The target is a cupin domain-containing protein: MAEDFAVVDLEDIDQESFPESGLLHRKLTHALGCTELRVNSITLEPGQATAPHAHERQEEVYVALDGGHVQIGESIHDVAPGGVVRIGPDPTRSIRNESTDTLQTWLLFGAPPVGTIEDFGEYTMPDG

Starting antibody Fv (each chain numbered sequentially; H: heavy, L: light, target residues unprefixed): VH: EVQLVESGGGLVQPGGSLRLSCAASGFTFSDSRMNWVRQAPGKGLEWVGQIRSKAYDYTTHYAESVKGRFTISRDDSKNSLYLQMNSLKTEDTAVYYCARLQEENDEIYLYWGQGTTVTVSS VL: DIVMTQTPLSLSVTPGQPASISCKSSQSVVMGPFYSGMNWVLQKPGQSPQRLIYEISKRASGVPDRFSGSGSGTDFTLKISRVEAEDVGVYYCMQIKFGLTFGQGTKLEIK

Predicted structure:
């Protein structure tokens, strides 16, 4: 980076679809030049959810830009627009769009910045 | 510019030992999982093993064909990856590559070095 | 270990004709909630392998759009809509979920 900061609008970052799940996402870590954090967004269509998962090391903070629901362990939490969720590595989590007709976008922050292709294997799935 | 340079190959007799090195530059080596891959003459590519980054305690994994005989290590202060090969067999004859995957601008790249040749022959 | 099995092992194709290569993994190559470890690489004669397709269907930079990848679960396909002379080489499917495990390779030749 030429300067020690970056500013991006989500609209300027390409939205991609994960091949397996079809979930829409944007990769912000590189666009921002982060070295100590991972930053991504996920946009859920009505009825979509992330597969339940946990982490080996990464602490996460989620921001529900449009509100939504997050399942943590066996509990489901209703999160207001702009609501913030902190989740340590161990609890199983799944964000969900339980609406019938609105898109829901979440910002996802993680530290340490693990779970990249360069040394992947951070994620733990309930089914293995 | 990313570079991976293997060295240490040569001719060795069955039962012998050899240590390969891979010098890395142009990326944050300490954050990367590193791999060894080999290709026997006229054959396809075969994964040999990997070593994870410090964040995962440098845990190693090996292909069954080499487990117990080969040891992967790294020295992050020297940006170097190593393969210690013991009890070599003729079927270990191959070009050995160090390899990594890199994410850059939403593209994932597989990088190999030029390879170093190991010949195990009586 | 995750075993990758390719079919066919050899193709001979008239220029301009399509080609298709199948790859099956012995177990899921899903990497966490968002990623697939399914990749395709091409090794041209006398060269190191080069990346072709990642995350099942995404083309690496510089790869022509006549190459496409598809599949899900454990079944994957690489297609070339119109084979050109420069496409000769050995194609490998590869998984990156656990190690870098390769299929046996498919040698593509021009008739």
């Amino acid at each position: 980076m030429a300067e020690d900061f970056a500013v991006v609008d989500l609209e300027d970052i390409d939205q991609e679809s994960f091949p397996e799940s079809g979930l829409l996402h944007r990769k912000l870590t590189h666009a921002l030049g982060c070295t100590e954090l991972r930053v991504n967004s996920i946009t859920l269509e009505p009825g979509q959810a992330t597969a339940p998962h946990a982490h080996e090391r990464q602490e996460e903070v989620y921001v529900a830009l449009d509100g939504g629901h997050v399942q943590i362990g066996e509990s489901i939490h209703d999160v207001a627009p702009g609501g913030v969720v902190r989740i340590g590595p161990d609890p199983t989590r799944s964000i969900r769009n339980e609406s019938t007709d609105t898109l829901q976008t979440w910002l996802l922050f993680g530290a340490p910045p693990v779970g990249t292709i360069e040394d992947f294997g951070e994620y733990t799935m309930p089914d293995g | 510019e990313v570079q991976l340079v293997e060295s240490g190959g040569g001719l060795v007799q069955p039962g012998g030992s050899l240590r390969l090195s891979c010098a890395a530059s142009g990326f944050t080596f300490s954050d990367s999982r590193m791999n060894w891959v080999r290709q026997a003459p006229g054959k396809g590519l075969e994964w040999v093993g990997q070593i994870r980054s410090k964040a995962y305690d440098y845990t190693t994994h090996y292909a069954e064909s080499v487990k117990g005989r080969f040891t992967i290590s790294r020295d992050d202060s020297k940006n170097s990856l190593y393969l210690q090969m013991n009890s070599l067999k003729t079927e270990d004859t191959a070009v050995y590559y160090c390899a990594r995957l890199q994410e850059e601008n939403d593209e994932i790249y597989l990088y190999w070095g030029q390879g170093t040749t190991v010949t195990v022959s009586s | 270990d995750i075993v990758m099995t390719q079919t066919p092992l050899s193709l001979s194709v008239t220029p301009g004709q399509p080609a298709s290569i199948s790859c099956k993994s012995s177990q899921s190559v899903v990497m966490g909630p968002f990623y697939s470890g399914m990749n395709w690489v091409l090794q041209k004669p006398g060269q190191s392998p080069q990346r072709l397709i990642y995350e099942i269907s995404k083309r690496a930079s510089g790869v022509p759009d006549r190459f496409s990848g598809s599949g899900s679960g454990t079944d994957f396909t690489l297609k070339i809509s119109r084979v050109e002379a420069e496409d000769v080489g050995v194609y490998y499917c590869m998984q990156i979920k656990f190690g870098l495990t390769f299929g046996q390779g498919t040698k593509l030749e021009i008739k």

All structures and binding effects here are predicted, not measured.

## Step 1

Problem: H:R33 forms a salt bridge with target D119 and hydrogen-bonds to the backbones of E118 and F120. Is H:R33L likely to hurt the interaction?

Solution: No, it is predicted to help greatly, and it joins the baseline. Leucine packs against I117 and E118, while H:R52 trades its bonds with D119 and F120 for one to E118. A nonpolar side chain probably suits I117 and lets its neighbours settle around E118.

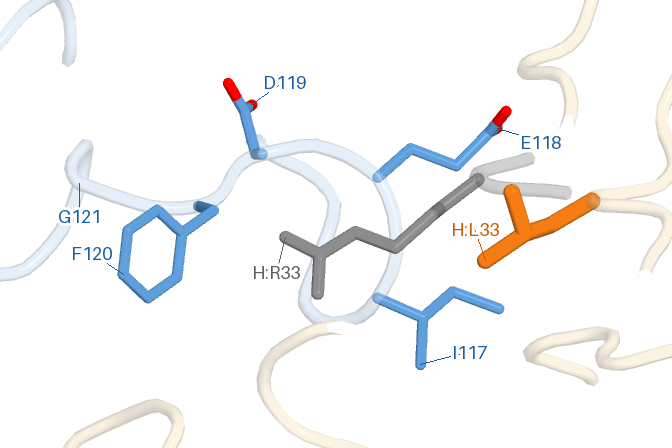
H:R33L beside target I117 to F120, with the old side chain gray, the new orange and the target blue. Each close-up shows one of several predicted models, with close polar atoms joined by dashes; the text counts only contacts that most of the models share.

## Step 2

Problem: H:D106 touches target K27 and hydrogen-bonds to the H30 backbone; L:M31 lies against T116 and I117. Is H:D106F + L:M31K favourable for binding?

Solution: No, the prediction is strongly unfavourable. No reliable pose emerges. Phenylalanine cannot make aspartate's hydrogen bond, and lysine brings charge to a largely nonpolar contact, so either could be responsible.

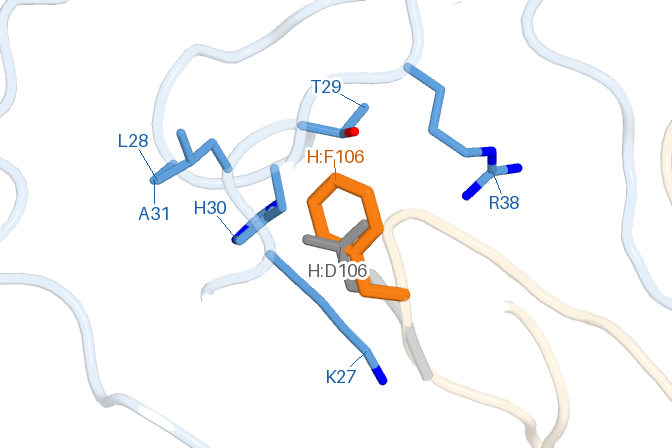
H:D106F, overlaid on the baseline pose, near target K27, H30 and R38.

## Step 3

Problem: L:V30 touches target E20, and L:I56 touches P19 and E20. What is L:V30R + L:I56F likely to do to binding?

Solution: It is expected to diminish it sharply. Both new residues reach F18, but L:F56 and L:S72 lose E20, and H:D106 loses its hydrogen bond. The extra bulk may disturb the fit.

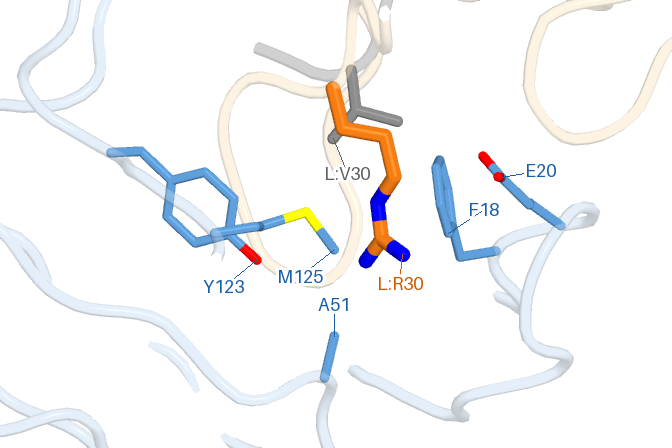
L:V30R near target F18, E20 and Y123.

## Step 4

Problem: Suppose H:D106L alone replaces the aspartate that contacts target K27 and H30. Does the antibody become a poorer binder?

Solution: Yes, a far poorer one in the prediction. The complex cannot be placed with confidence. This position probably needs a small, hydrogen-bonding acid beside the positive K27.

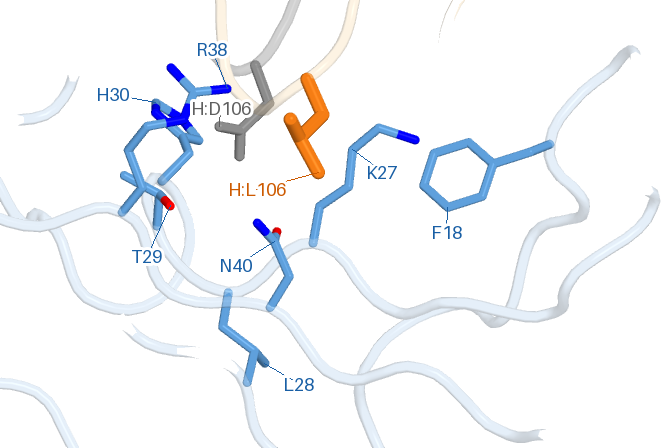
H:D106L near target K27, H30 and R38.

## Step 5

Problem: L:F34 nestles among target F18, H25, N40 and I42, its backbone hydrogen-bonded to K27. Is L:F34S likely to hurt the interaction?

Solution: Yes, the computed harm is large. There is no dependable pose, but serine is presumably too small and polar to replace a ring covering these strand residues.

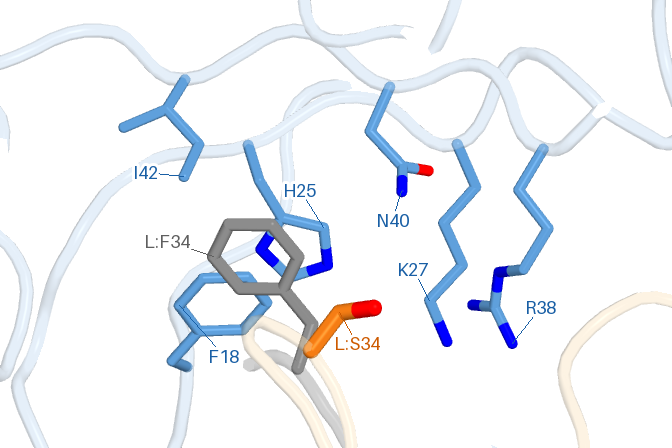
L:F34S among target F18, H25, N40 and I42.

## Step 6

Problem: L:G32 grazes target F18 and Y123, while L:F98 rests on F120. Does L:G32L + L:F98R favour binding?

Solution: No, it is modelled as very unfavourable. Leucine only brushes R38, T116 and Y123, and arginine skims F120 and G121, though L:P33 gains H53. Lost aromatic packing, lost glycine flexibility or both may be the cause.

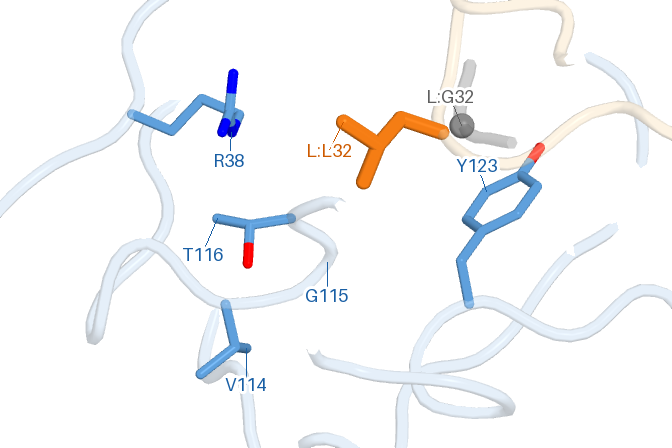
L:G32L near target R38, T116 and Y123.

## Step 7

Problem: L:P33 sits against target Y123, and L:F98 against F120. What should L:P33H + L:F98V do to binding?

Solution: It is predicted to weaken it. Histidine reaches target H53 and L108 and hydrogen-bonds to E60, but valine makes no lasting contact. The gains apparently fail to offset the lost packing on two aromatic rings.

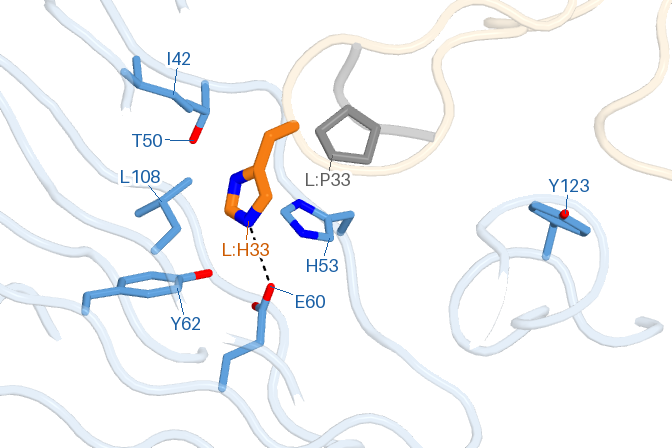
L:P33H near target H53, E60, L108 and Y123.

## Step 8

Problem: L:P33 touches target Y123, and L:F34 covers the patch around F18 and I42. With L:P33D + L:F34I, is the binder poorer?

Solution: Yes, it is computed to be much poorer. The pose shifts: aspartate meets F18 and hydrogen-bonds to S21 and A51, isoleucine moves to Y123, and L:Y35 loses its bond to R38. The original pair probably holds this loop in register.

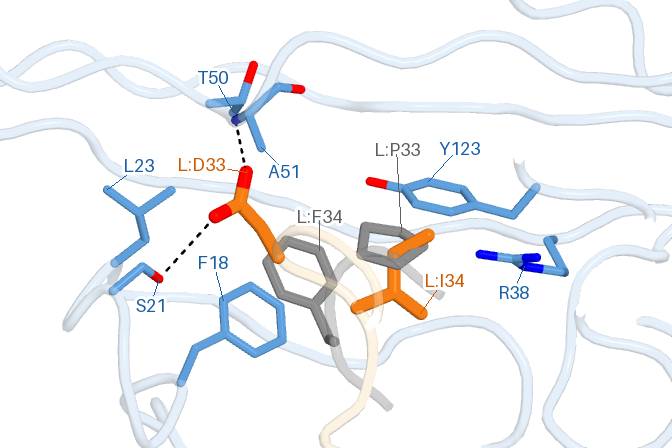
L:P33D + L:F34I near target F18, S21, A51 and Y123.

## Step 9

Problem: H:L33 contacts target I117 and E118; L:G32 lightly touches F18 and Y123. Is H:L33G + L:G32F likely to harm the interaction?

Solution: Yes, severe harm is predicted. No trustworthy pose results. Glycine removes the leucine's packing surface and phenalanine may crowd the light-chain loop, but their effects cannot be separated.

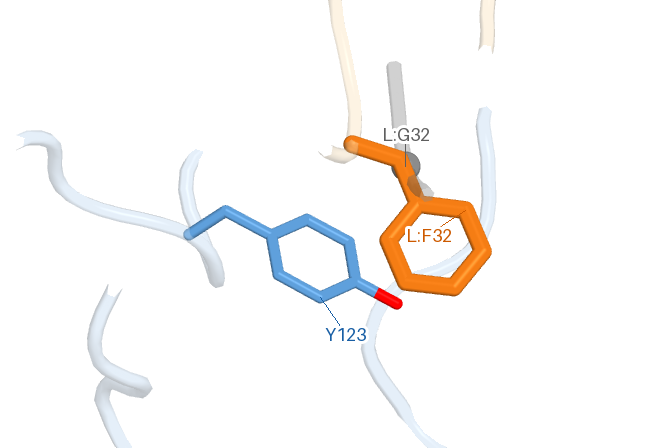
L:G32F near target Y123.

## Step 10

Problem: H:S32 just grazes target E118, and L:A60 has no stable contact. Is H:S32A + L:A60E favourable for binding?

Solution: Yes, the prediction is favourable, and both changes enter the baseline. Neither new residue steadily touches the target, although L:I96 now meets I117. The contacts do not clearly explain the gain.

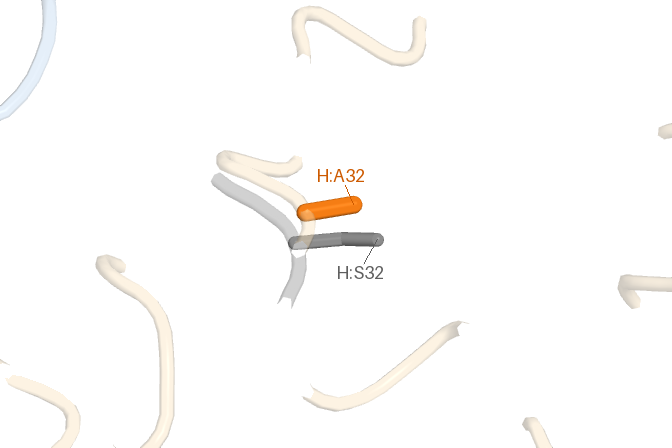
H:S32A, with no target residue close enough to draw.

## Step 11

Problem: H:D106 lies against target K27 and H30, bonding to the latter's backbone, and L:F98 contacts F120. What is H:D106S + L:F98I likely to do?

Solution: It is expected to reduce binding. Both replacements only skim those partners; L:F34 and L:Y35 also lose contacts with K27, and L:K97 with F120. Smaller side chains seem to loosen both patches.

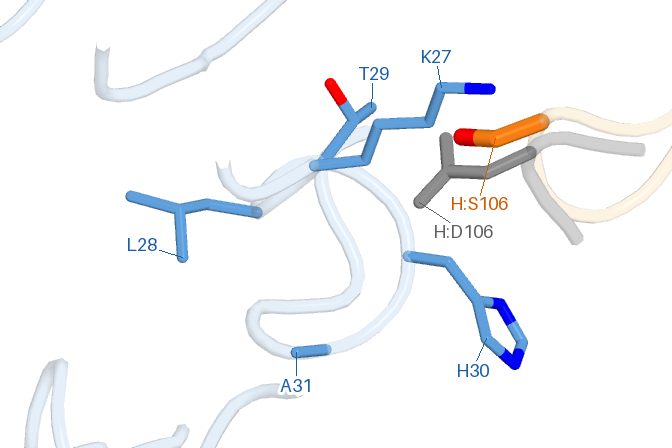
H:D106S beside target K27 and H30.

## Step 12

Problem: L:S57 scarcely reaches target P19, while L:F98 rests on F120. Suppose L:S57I + L:F98W is present. Is the binder poorer?

Solution: No, it is predicted to be better, and it becomes the baseline. Isoleucine packs against P19, and tryptophan keeps F120. More nonpolar surface at either site could account for the gain.

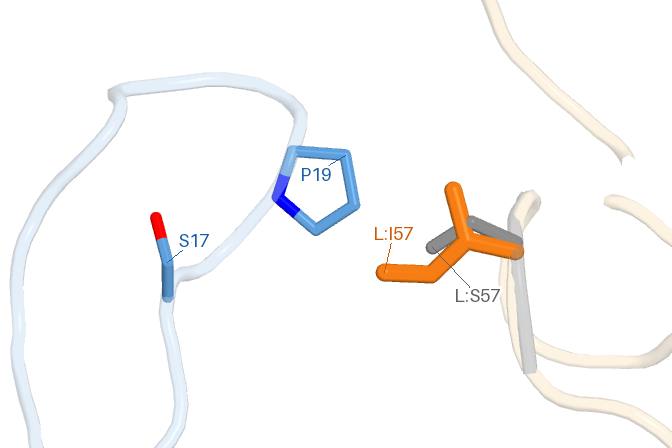
L:S57I beside target S17 and P19.

## Step 13

Problem: H:L33 touches target I117 and E118, and L:I57 touches P19. Is H:L33A + L:I57V likely to hurt the interaction?

Solution: Yes, the modelled loss is large. Valine retains P19, but alanine contacts F120 instead, H:Y56 loses its bond to D119, and L:F34 loses F18 and K27. Shortening the leucine is the likelier cause, though it is not tested alone.

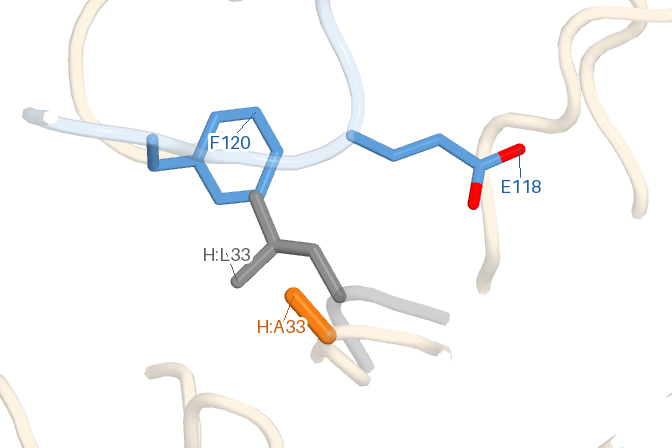
H:L33A near target E118 and F120, with the old binder overlaid on the new pose.

## Step 14

Problem: L:S36 sits against target F18. Is L:S36Y favourable for binding?

Solution: No, it is computed to be unfavourable. Tyrosine touches both F18 and P19, but L:E55 loses its salt bridge to K27, and L:V30 and L:I56 lose E20. The ring probably pushes its neighbours out of place.

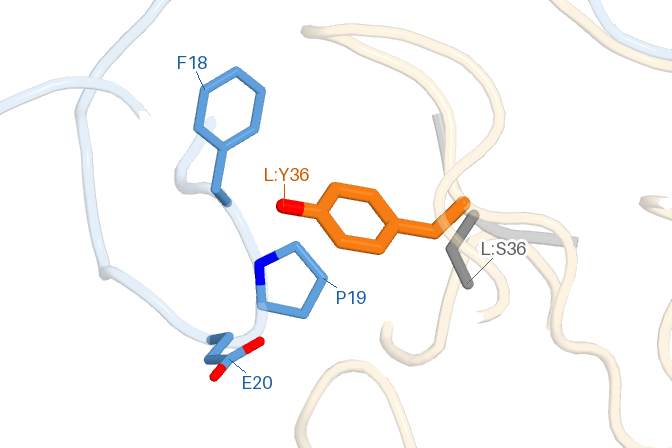
L:S36Y beside target F18, P19 and E20.

## What the predictions favour

The best design is the baseline from step 12, H:S32A + H:R33L + L:S57I + L:A60E + L:F98W, which is predicted to bind far better than the start.

Its sequence: VH: EVQLVESGGGLVQPGGSLRLSCAASGFTFSDALMNWVRQAPGKGLEWVGQIRSKAYDYTTHYAESVKGRFTISRDDSKNSLYLQMNSLKTEDTAVYYCARLQEENDEIYLYWGQGTTVTVSS VL: DIVMTQTPLSLSVTPGQPASISCKSSQSVVMGPFYSGMNWVLQKPGQSPQRLIYEIIKRESGVPDRFSGSGSGTDFTLKISRVEAEDVGVYYCMQIKWGLTFGQGTKLEIK

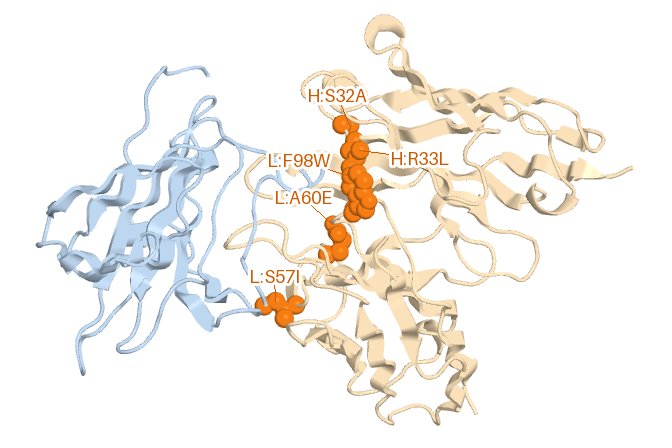
The final complex, with the target pale blue, the binder pale orange and the changed side chains as orange spheres.

Along the target loop from I117 to F120, the predictions favour a medium-sized nonpolar residue, leucine, at H:33, with H:R52 and H:S53 hydrogen-bonding to E118. On the target's strands they favour the ring of L:F34, and beside K27 and H30 the acid H:D106. Paired changes also suggest an aromatic residue at L:98 for F120, a branched nonpolar one at L:57 for P19, and keeping L:G32 and L:P33.

They disfavour arginine or very small residues at H:33, hydrophobic residues at H:106, removing the ring at L:34, and added bulk at L:36 or at L:30 and L:56 together, where new contacts come at the cost of established ones.